User: The target is a DUF2284 domain-containing protein from Eubacteriales.

Target sequence: MASVKYDIEVQVSRVSVSRLLSEYWNPDPVREACKLCPDYGKVWSCPPGVPEADDYLKPFREGFLIAVKVKYPEETRTLAVSAAKAQEIRNQTYEKVKRNLLLTLLELEKEFPGGICIGAGRCILCSHCARQDGESCRYPKLRRYSITAFGFDFARMVRDLLGIELLWSPDGLPEYDVAVSGLFYT

Starting minibinder: MSIEEQFQELRAYFLKQIAEIYKAIKEEDDDDDDDDDEKIELENLLINFIIELIAAALIVFLKNDDDDDDDKFFKRLRRIIIRVDNQ

The two are predicted to dock like this:
Amino acid sequence: MASVKYDIEVQVSRVSVSRLLSEYWNPDPVREACKLCPDYGKVWSCPPGVPEADDYLKPFREGFLIAVKVKYPEETRTLAVSAAKAQEIRNQTYEKVKRNLLLTLLELEKEFPGGICIGAGRCILCSHCARQDGESCRYPKLRRYSITAFGFDFARMVRDLLGIELLWSPDGLPEYDVAVSGLFYT
Amino acid sequence: MSIEEQFQELRAYFLKQIAEIYKAIKEEDDDDDDDDDEKIELENLLINFIIELIAAALIVFLKNDDDDDDDKFFKRLRRIIIRVDNQ
């Protein structure tokens, strides 16, 4: 398959853990939404079993929200004539961006004391997560939890703190997709 | 020098700058006579280097022929695993 054209844009916002937890943390509706996700119980980065955000983030004070826009020019969007074709394009673009973003953040976190990143969605270190076979994680030192599993009002948080509107295009491609990660430190 | 080798030099530069700027920010936090303008400038500079590092890494590891994407990913992942196991 020929290479699909897309662009990337990176945005970073500095955040405090106290602001995230006080202004954006609303876990009950998010917990219910996660039960409907195809990844629920299928990957170690996603519920059930993800720690509560207030407990997990308590040791940290400051961090960054890191957003990567994957921008689809019109010529790319016209190729997405069905939901299946849109997903094929996302597999070549958005999903590859997310996995390489995770590796970059795993390298970057070492430059911060106690640095830990929170991933942009489900863990993508393995093509087939060991959880699906009833086994513990193959890379427990590298597994990072999904930011969308932590109970934040995600669309509002991203709009307020990054100025990014999340777009919806179920049967095609929007103008962009966004991968949002966090990086926190002590 | 290949594009990957040029990136490794640039990556090392960005990571060094990030570490030095963060250290400078922490030294400003420890000083009772804080200069708010200087700290804001250091924080903006830190953010810019993080943006540059991420953008450069994504361009290098995503701008290739289809056959090499998984191979580059797994080589990079293996390097990270070895580094973590050696700590």

Advisor: Every structure and binding outcome here is predicted from modeled complexes, not measured.

User: The binder's Phe73 rests against the target's Arg99 and Leu103. Is F73V harmful or helpful?

Advisor: Harmful, by prediction. Val73 makes no lasting contact, and the binder's Asp69 and Asp70 lose salt bridges to the target's Lys96 and Arg99. Valine may be too small to support this region.

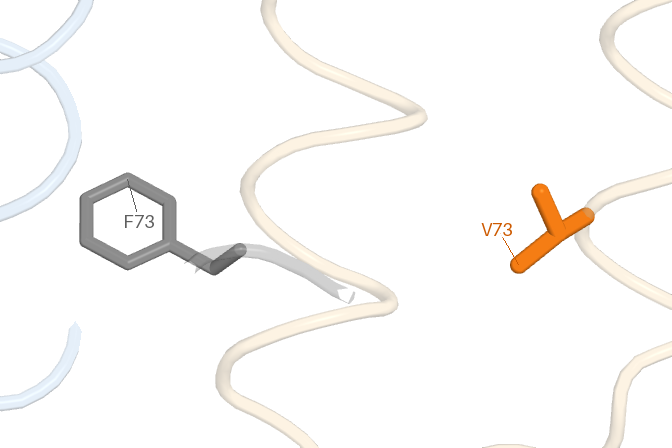
F73V, with the old binder overlaid on the new pose, in the close-up colors of gray for old, orange for new and blue for target residues, none close enough to draw here. These views use one predicted model apiece and draw its polar contacts as dashes; some don't hold up in repeat predictions, and the text doesn't count them.

User: The binder's Tyr22 contacts the target's Phe112, Pro113 and Tyr185 and hydrogen-bonds to Thr186's backbone. Leu62 meets target Lys96 and Val97, and Ile80 meets target Leu103, Glu107 and Leu142. How would Y22H+L62F+I80L change the interaction?

Advisor: It would weaken predicted binding greatly. On the target, His22 keeps only Phe112 and Tyr185, Phe62 moves to Tyr6, and Leu80 touches Leu106 and Leu142. Hydrophobic fit may suffer at several sites, but no single mutation can be blamed.

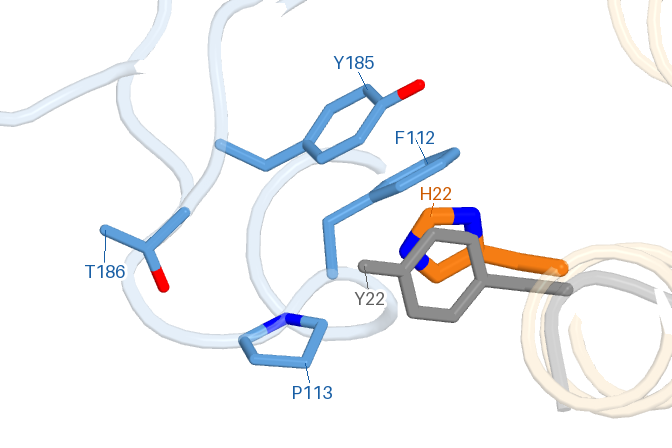
Y22H beside target Phe112, Pro113, Tyr185 and Thr186.

User: The binder's Arg11 and Arg76 both form salt bridges with the target's Glu107, and Arg76 also touches Leu103 and hydrogen-bonds to Thr104. Any binding benefit from R11Q+R76W?

Advisor: None. It's a large predicted liability, and the model cannot place the binder reliably. Removing both positive partners of Glu107 while adding bulk might be responsible.

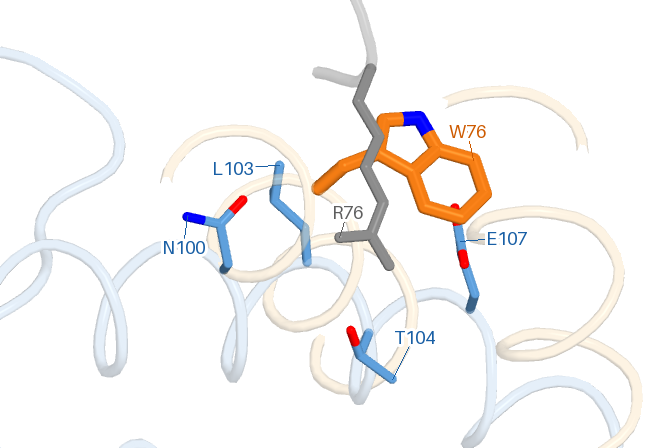
R76W overlaid on the earlier design's pose, near target Asn100, Leu103, Thr104 and Glu107.

User: Binder Arg11 pairs with target Glu107, binder Asp70 pairs with target Arg99, and binder Arg83 lies against the like-charged target Lys110. Is R11Q+D70E+R83N harmful or helpful?

Advisor: Neither, the prediction suggests, so the start remains the running best. Gln11 hydrogen-bonds to Glu107, Glu70 preserves the salt bridge, and Asn83 only grazes Lys110. Arg11's charge looks dispensable in this combination.

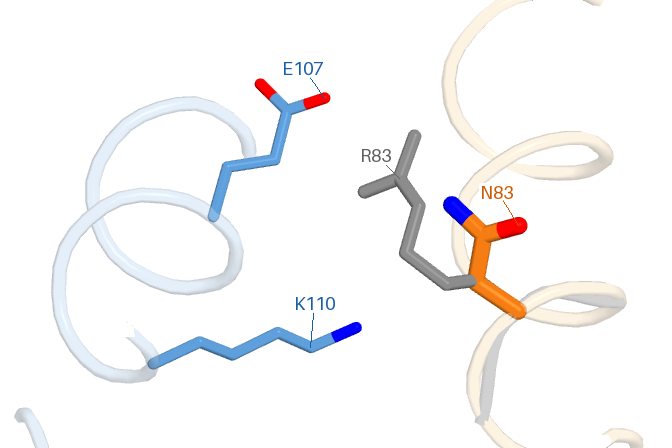
R83N near target Glu107 and Lys110.

User: The binder's Ile18 sits against the target's Leu108 and Phe112, while its Phe61 just brushes target Asn100. How would I18K+F61N change the interaction?

Advisor: It likely wouldn't change predicted binding. Lys18 keeps Phe112 and hydrogen-bonds to the backbone of target Glu111. Asn61 meets target Asn100 and Leu103 and hydrogen-bonds to Thr104. These polar contacts may offset lost packing around Leu108.

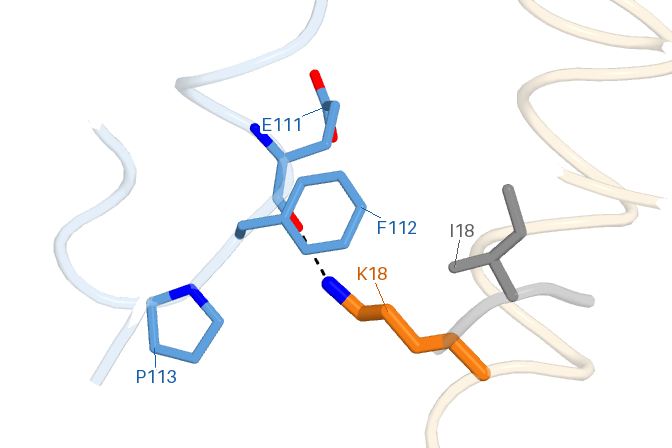
I18K near target Glu111, Phe112 and Pro113, with the old binder overlaid on the new pose.

User: Leu15, in the binder's first helix, touches the target's Leu108 and Glu111. Any binding benefit from L15N?

Advisor: None. Predicted binding drops sharply. Asn15 retains only Glu111. The Leu108 contact also lapses harmlessly in the previous step, so the cost probably comes from putting a polar amide in a site suited to leucine.

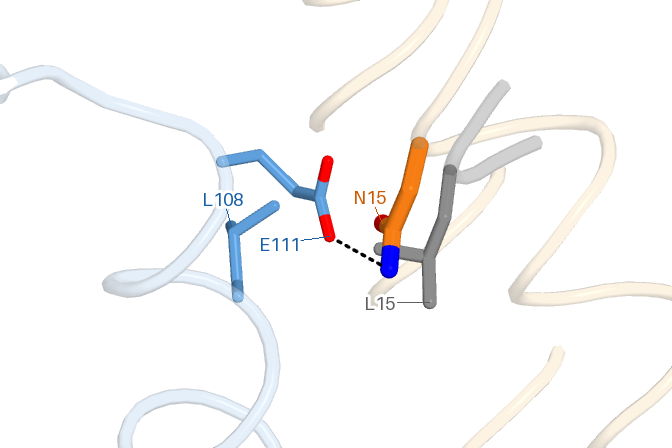
L15N with target Leu108 and Glu111.

User: The binder's Tyr22 lies against the target's Phe112, Pro113 and Tyr185, with a hydrogen bond to Thr186, while binder Ile25 has no consistent partner. Is Y22F+I25F harmful or helpful?

Advisor: Helpful, according to the model, and this becomes the running best. Phe22 keeps the three packing partners without the hydrogen bond, and Phe25 reaches target Arg14. The ring at 22 seems to matter more than its hydroxyl, and aromatic faces suit arginine, though either mutation could supply the gain.

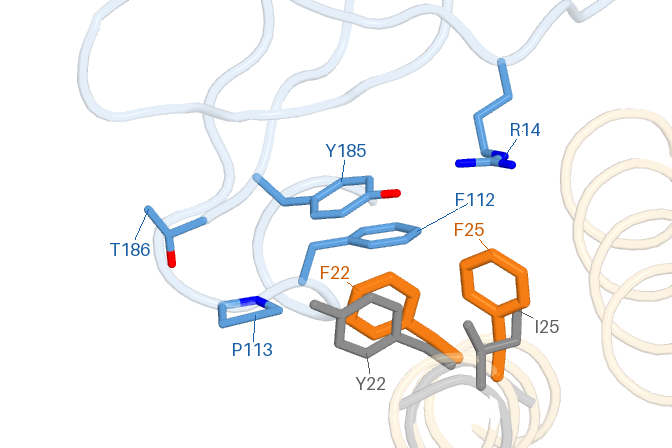
Y22F and I25F with target Arg14, Phe112, Pro113, Tyr185 and Thr186.

User: The binder's Arg76 touches the target's Leu103 and Thr104, hydrogen-bonding to the latter and pairing with Glu107. How would R76W alone change the interaction?

Advisor: It would weaken it, in the prediction. Trp76 contacts all three plus target Asn100, and a hydrogen bond replaces the salt bridge. Binder Phe25, Ala57 and Leu62 each lose a contact, so the rigid ring may push the binder out of position.

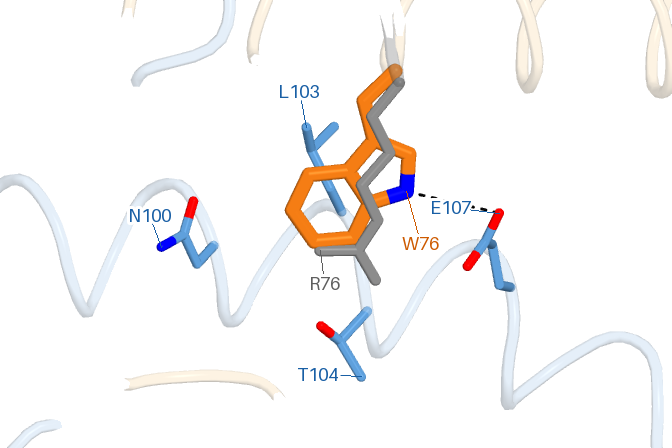
R76W among target Asn100, Leu103, Thr104 and Glu107.

User: Leu53, in the binder's second helix, contacts the target's Leu108. Any binding benefit from L53Y?

Advisor: Yes, a predicted benefit, and Tyr53 joins the running best. It spans target Thr104 and Leu108, while binder Ile54 gains Leu108 and binder Leu58 gains target Leu101. The larger ring probably covers this helix face better, outweighing a lost salt bridge to target Lys96 and a lost hydrogen bond to Thr104.

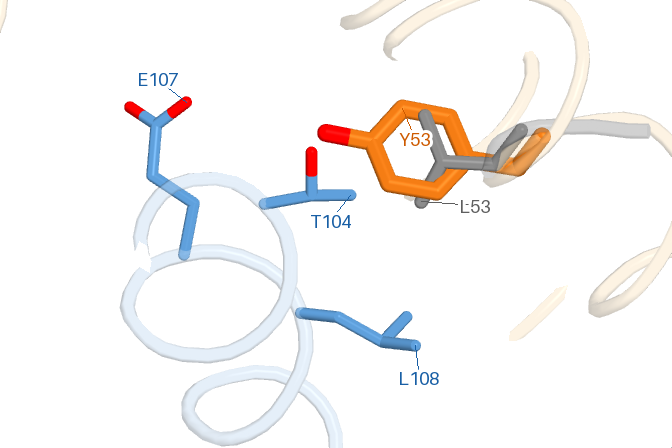
L53Y beside target Thr104, Glu107 and Leu108.

User: The binder's Arg11 and Arg83 now both pair with the target's Glu107, and its Ile51 touches target Val10 and Val12. Is R11N+I51S+R83N harmful or helpful?

Advisor: Helpful, as modeled, and all three enter the running best. Asn11 scarcely reaches Glu107, Asn83 has no stable contact, and Ser51 keeps only Val10. Binder Ile50 picks up Val12, and binder Asp69 regains its salt bridge to target Lys96. Smaller side chains may let the helices settle, but the contacts don't clearly explain the gain or single out a mutation.

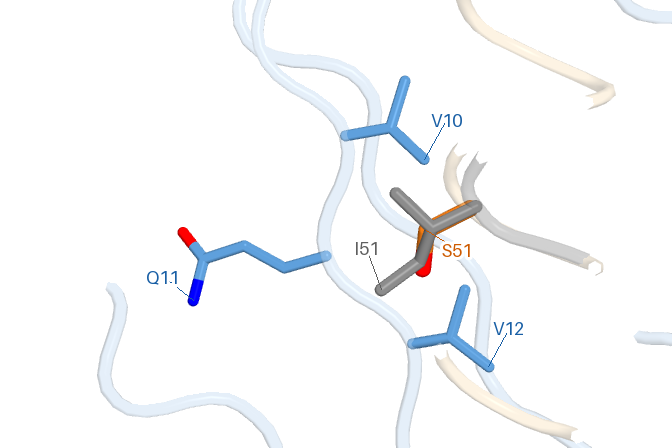
I51S next to target Val10, Gln11 and Val12.

User: The binder's Phe22 contacts the target's Phe112, Pro113 and Tyr185, and its Phe73 contacts target Arg99, Leu103 and Ile124. How would F22T+F73Q change the interaction?

Advisor: It would weaken computed binding. Thr22 holds only Phe112, while Gln73 touches target Lys96 and hydrogen-bonds to Arg99. Polar side chains probably cover these hydrophobic patches poorly, though the two effects can't be separated.

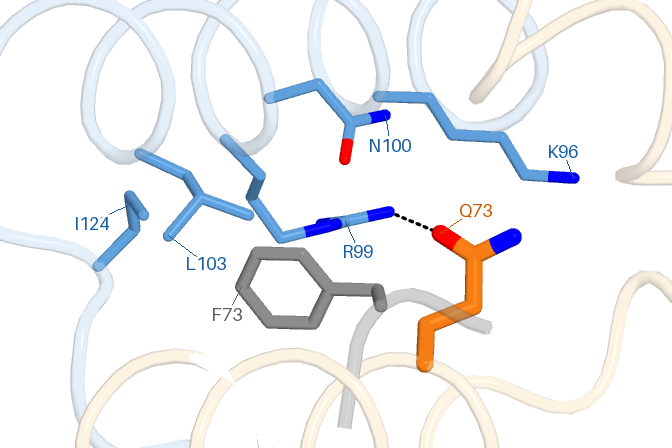
F73Q with target Lys96, Arg99, Asn100, Leu103 and Ile124.

User: The binder's Asp29 has no regular contact with the target. Any binding benefit from D29E?

Advisor: No predicted benefit, no harm, so Asp29 stays. Glu29 approaches the like-charged target Glu62, but the position is probably too peripheral for that to matter.

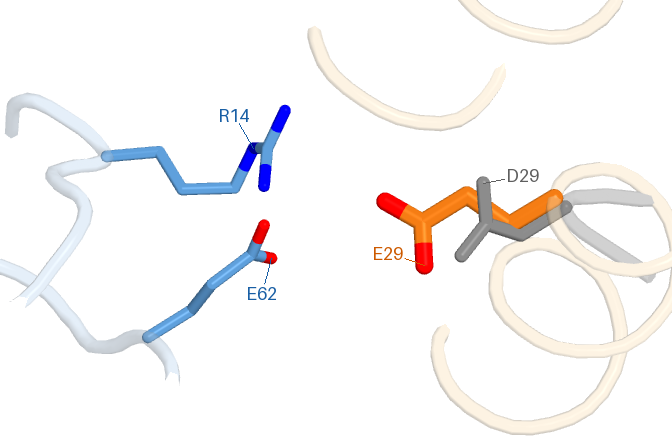
D29E near target Arg14 and Glu62.

User: Binder Asp29 has no partner, binder Phe61 skims target Asn100, and binder Phe73 meets target Arg99, Leu103 and Ile124. Is D29E+F61L+F73I harmful or helpful?

Advisor: Neither, by prediction, and the running best stands. Glu29 again nears target Glu62, Leu61 rests on Asn100, and Ile73 makes no lasting contact. Lost contacts at 73 therefore can't fully explain valine's earlier penalty. Isoleucine's extra bulk, Leu61 or the changed background might compensate.

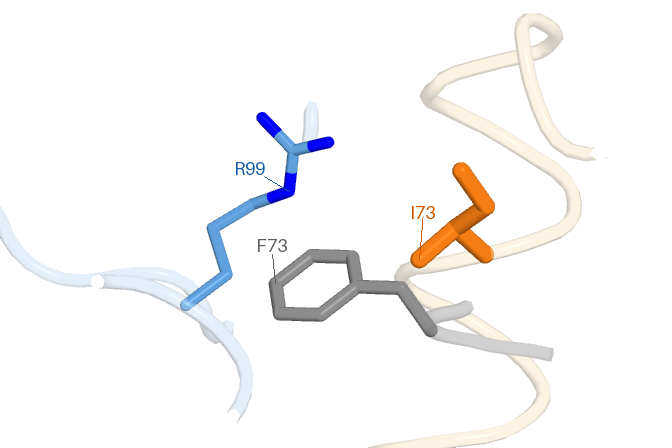
F73I near target Arg99, with the old binder overlaid on the new pose.

User: The binder's Leu15 touches the target's Leu108 and Glu111, and its Glu43 forms a salt bridge with target Arg14. How would L15Y+E43Q change the interaction?

Advisor: It would be expected to weaken it. Tyr15 keeps only Glu111, binder Ile18 also loses Leu108, and Gln43 touches Arg14 without the charge pairing. A poorly fitting ring, the lost salt bridge or both could be responsible.

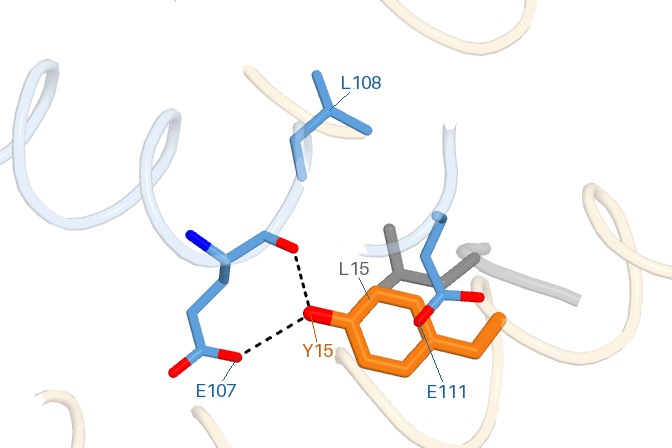
L15Y with target Glu107, Leu108 and Glu111.

User: The binder's Phe22 lies on the target's Phe112, Pro113 and Tyr185, and its Ile50 on target Val12 and Phe64. Any binding benefit from F22R+I50N?

Advisor: None. It's a severe predicted liability, with no trustworthy bound arrangement to inspect. Placing a charge and an amide on two hydrophobic patches probably undermines the interface, though their shares are unknown.

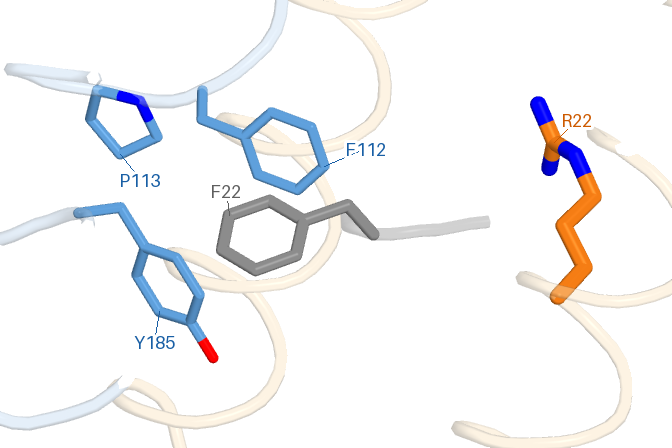
F22R overlaid on the earlier design's pose, near target Phe112, Pro113 and Tyr185.

User: Which design is best overall, and what does this target want?

Advisor: The best carries R11N+Y22F+I25F+I51S+L53Y+R83N. It has a confidently modeled interface and is predicted to bind far better than the start.

Final sequence: MSIEEQFQELNAYFLKQIAEIFKAFKEEDDDDDDDDDEKIELENLLINFISEYIAAALIVFLKNDDDDDDDKFFKRLRRIIINVDNQ

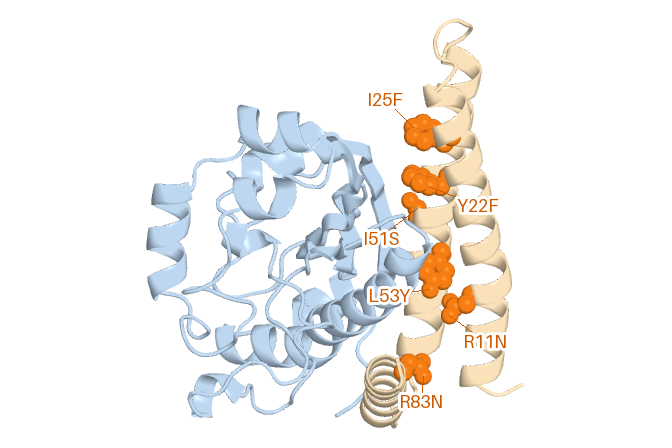
The whole final complex, with the target pale blue, the binder pale orange and side chains that differ from the start as orange spheres.

The predictions favor broad hydrophobic coverage by three binder helices. The first presents Leu15 and Ile18 to target Leu108, and Phe22 to target Phe112, Pro113 and Tyr185. The second sets Leu46, Ile47, Ile50, Ile54 and Leu58 against the target's strands, with Tyr53 across target Thr104 and Leu108. The third covers target Leu103, Leu125 and Leu142 with Phe73, Leu77, Ile80, Ile81 and Val84, although many of these aliphatic positions go untested.

At the edges, the favored design pairs binder Glu43, Asp69 and Asp70 with target Arg14, Lys96 and Arg99, respectively, and places binder Phe25 against Arg14. Small polar residues are acceptable at binder positions 11, 51 and 83, and salt bridges to target Glu107 appear unnecessary.

The predictions argue against asparagine at binder position 15, valine at 73 and tryptophan in place of Arg76. Less certainly, since these come with other mutations, they also disfavor tyrosine at 15, histidine, threonine or arginine at 22, and asparagine at 50.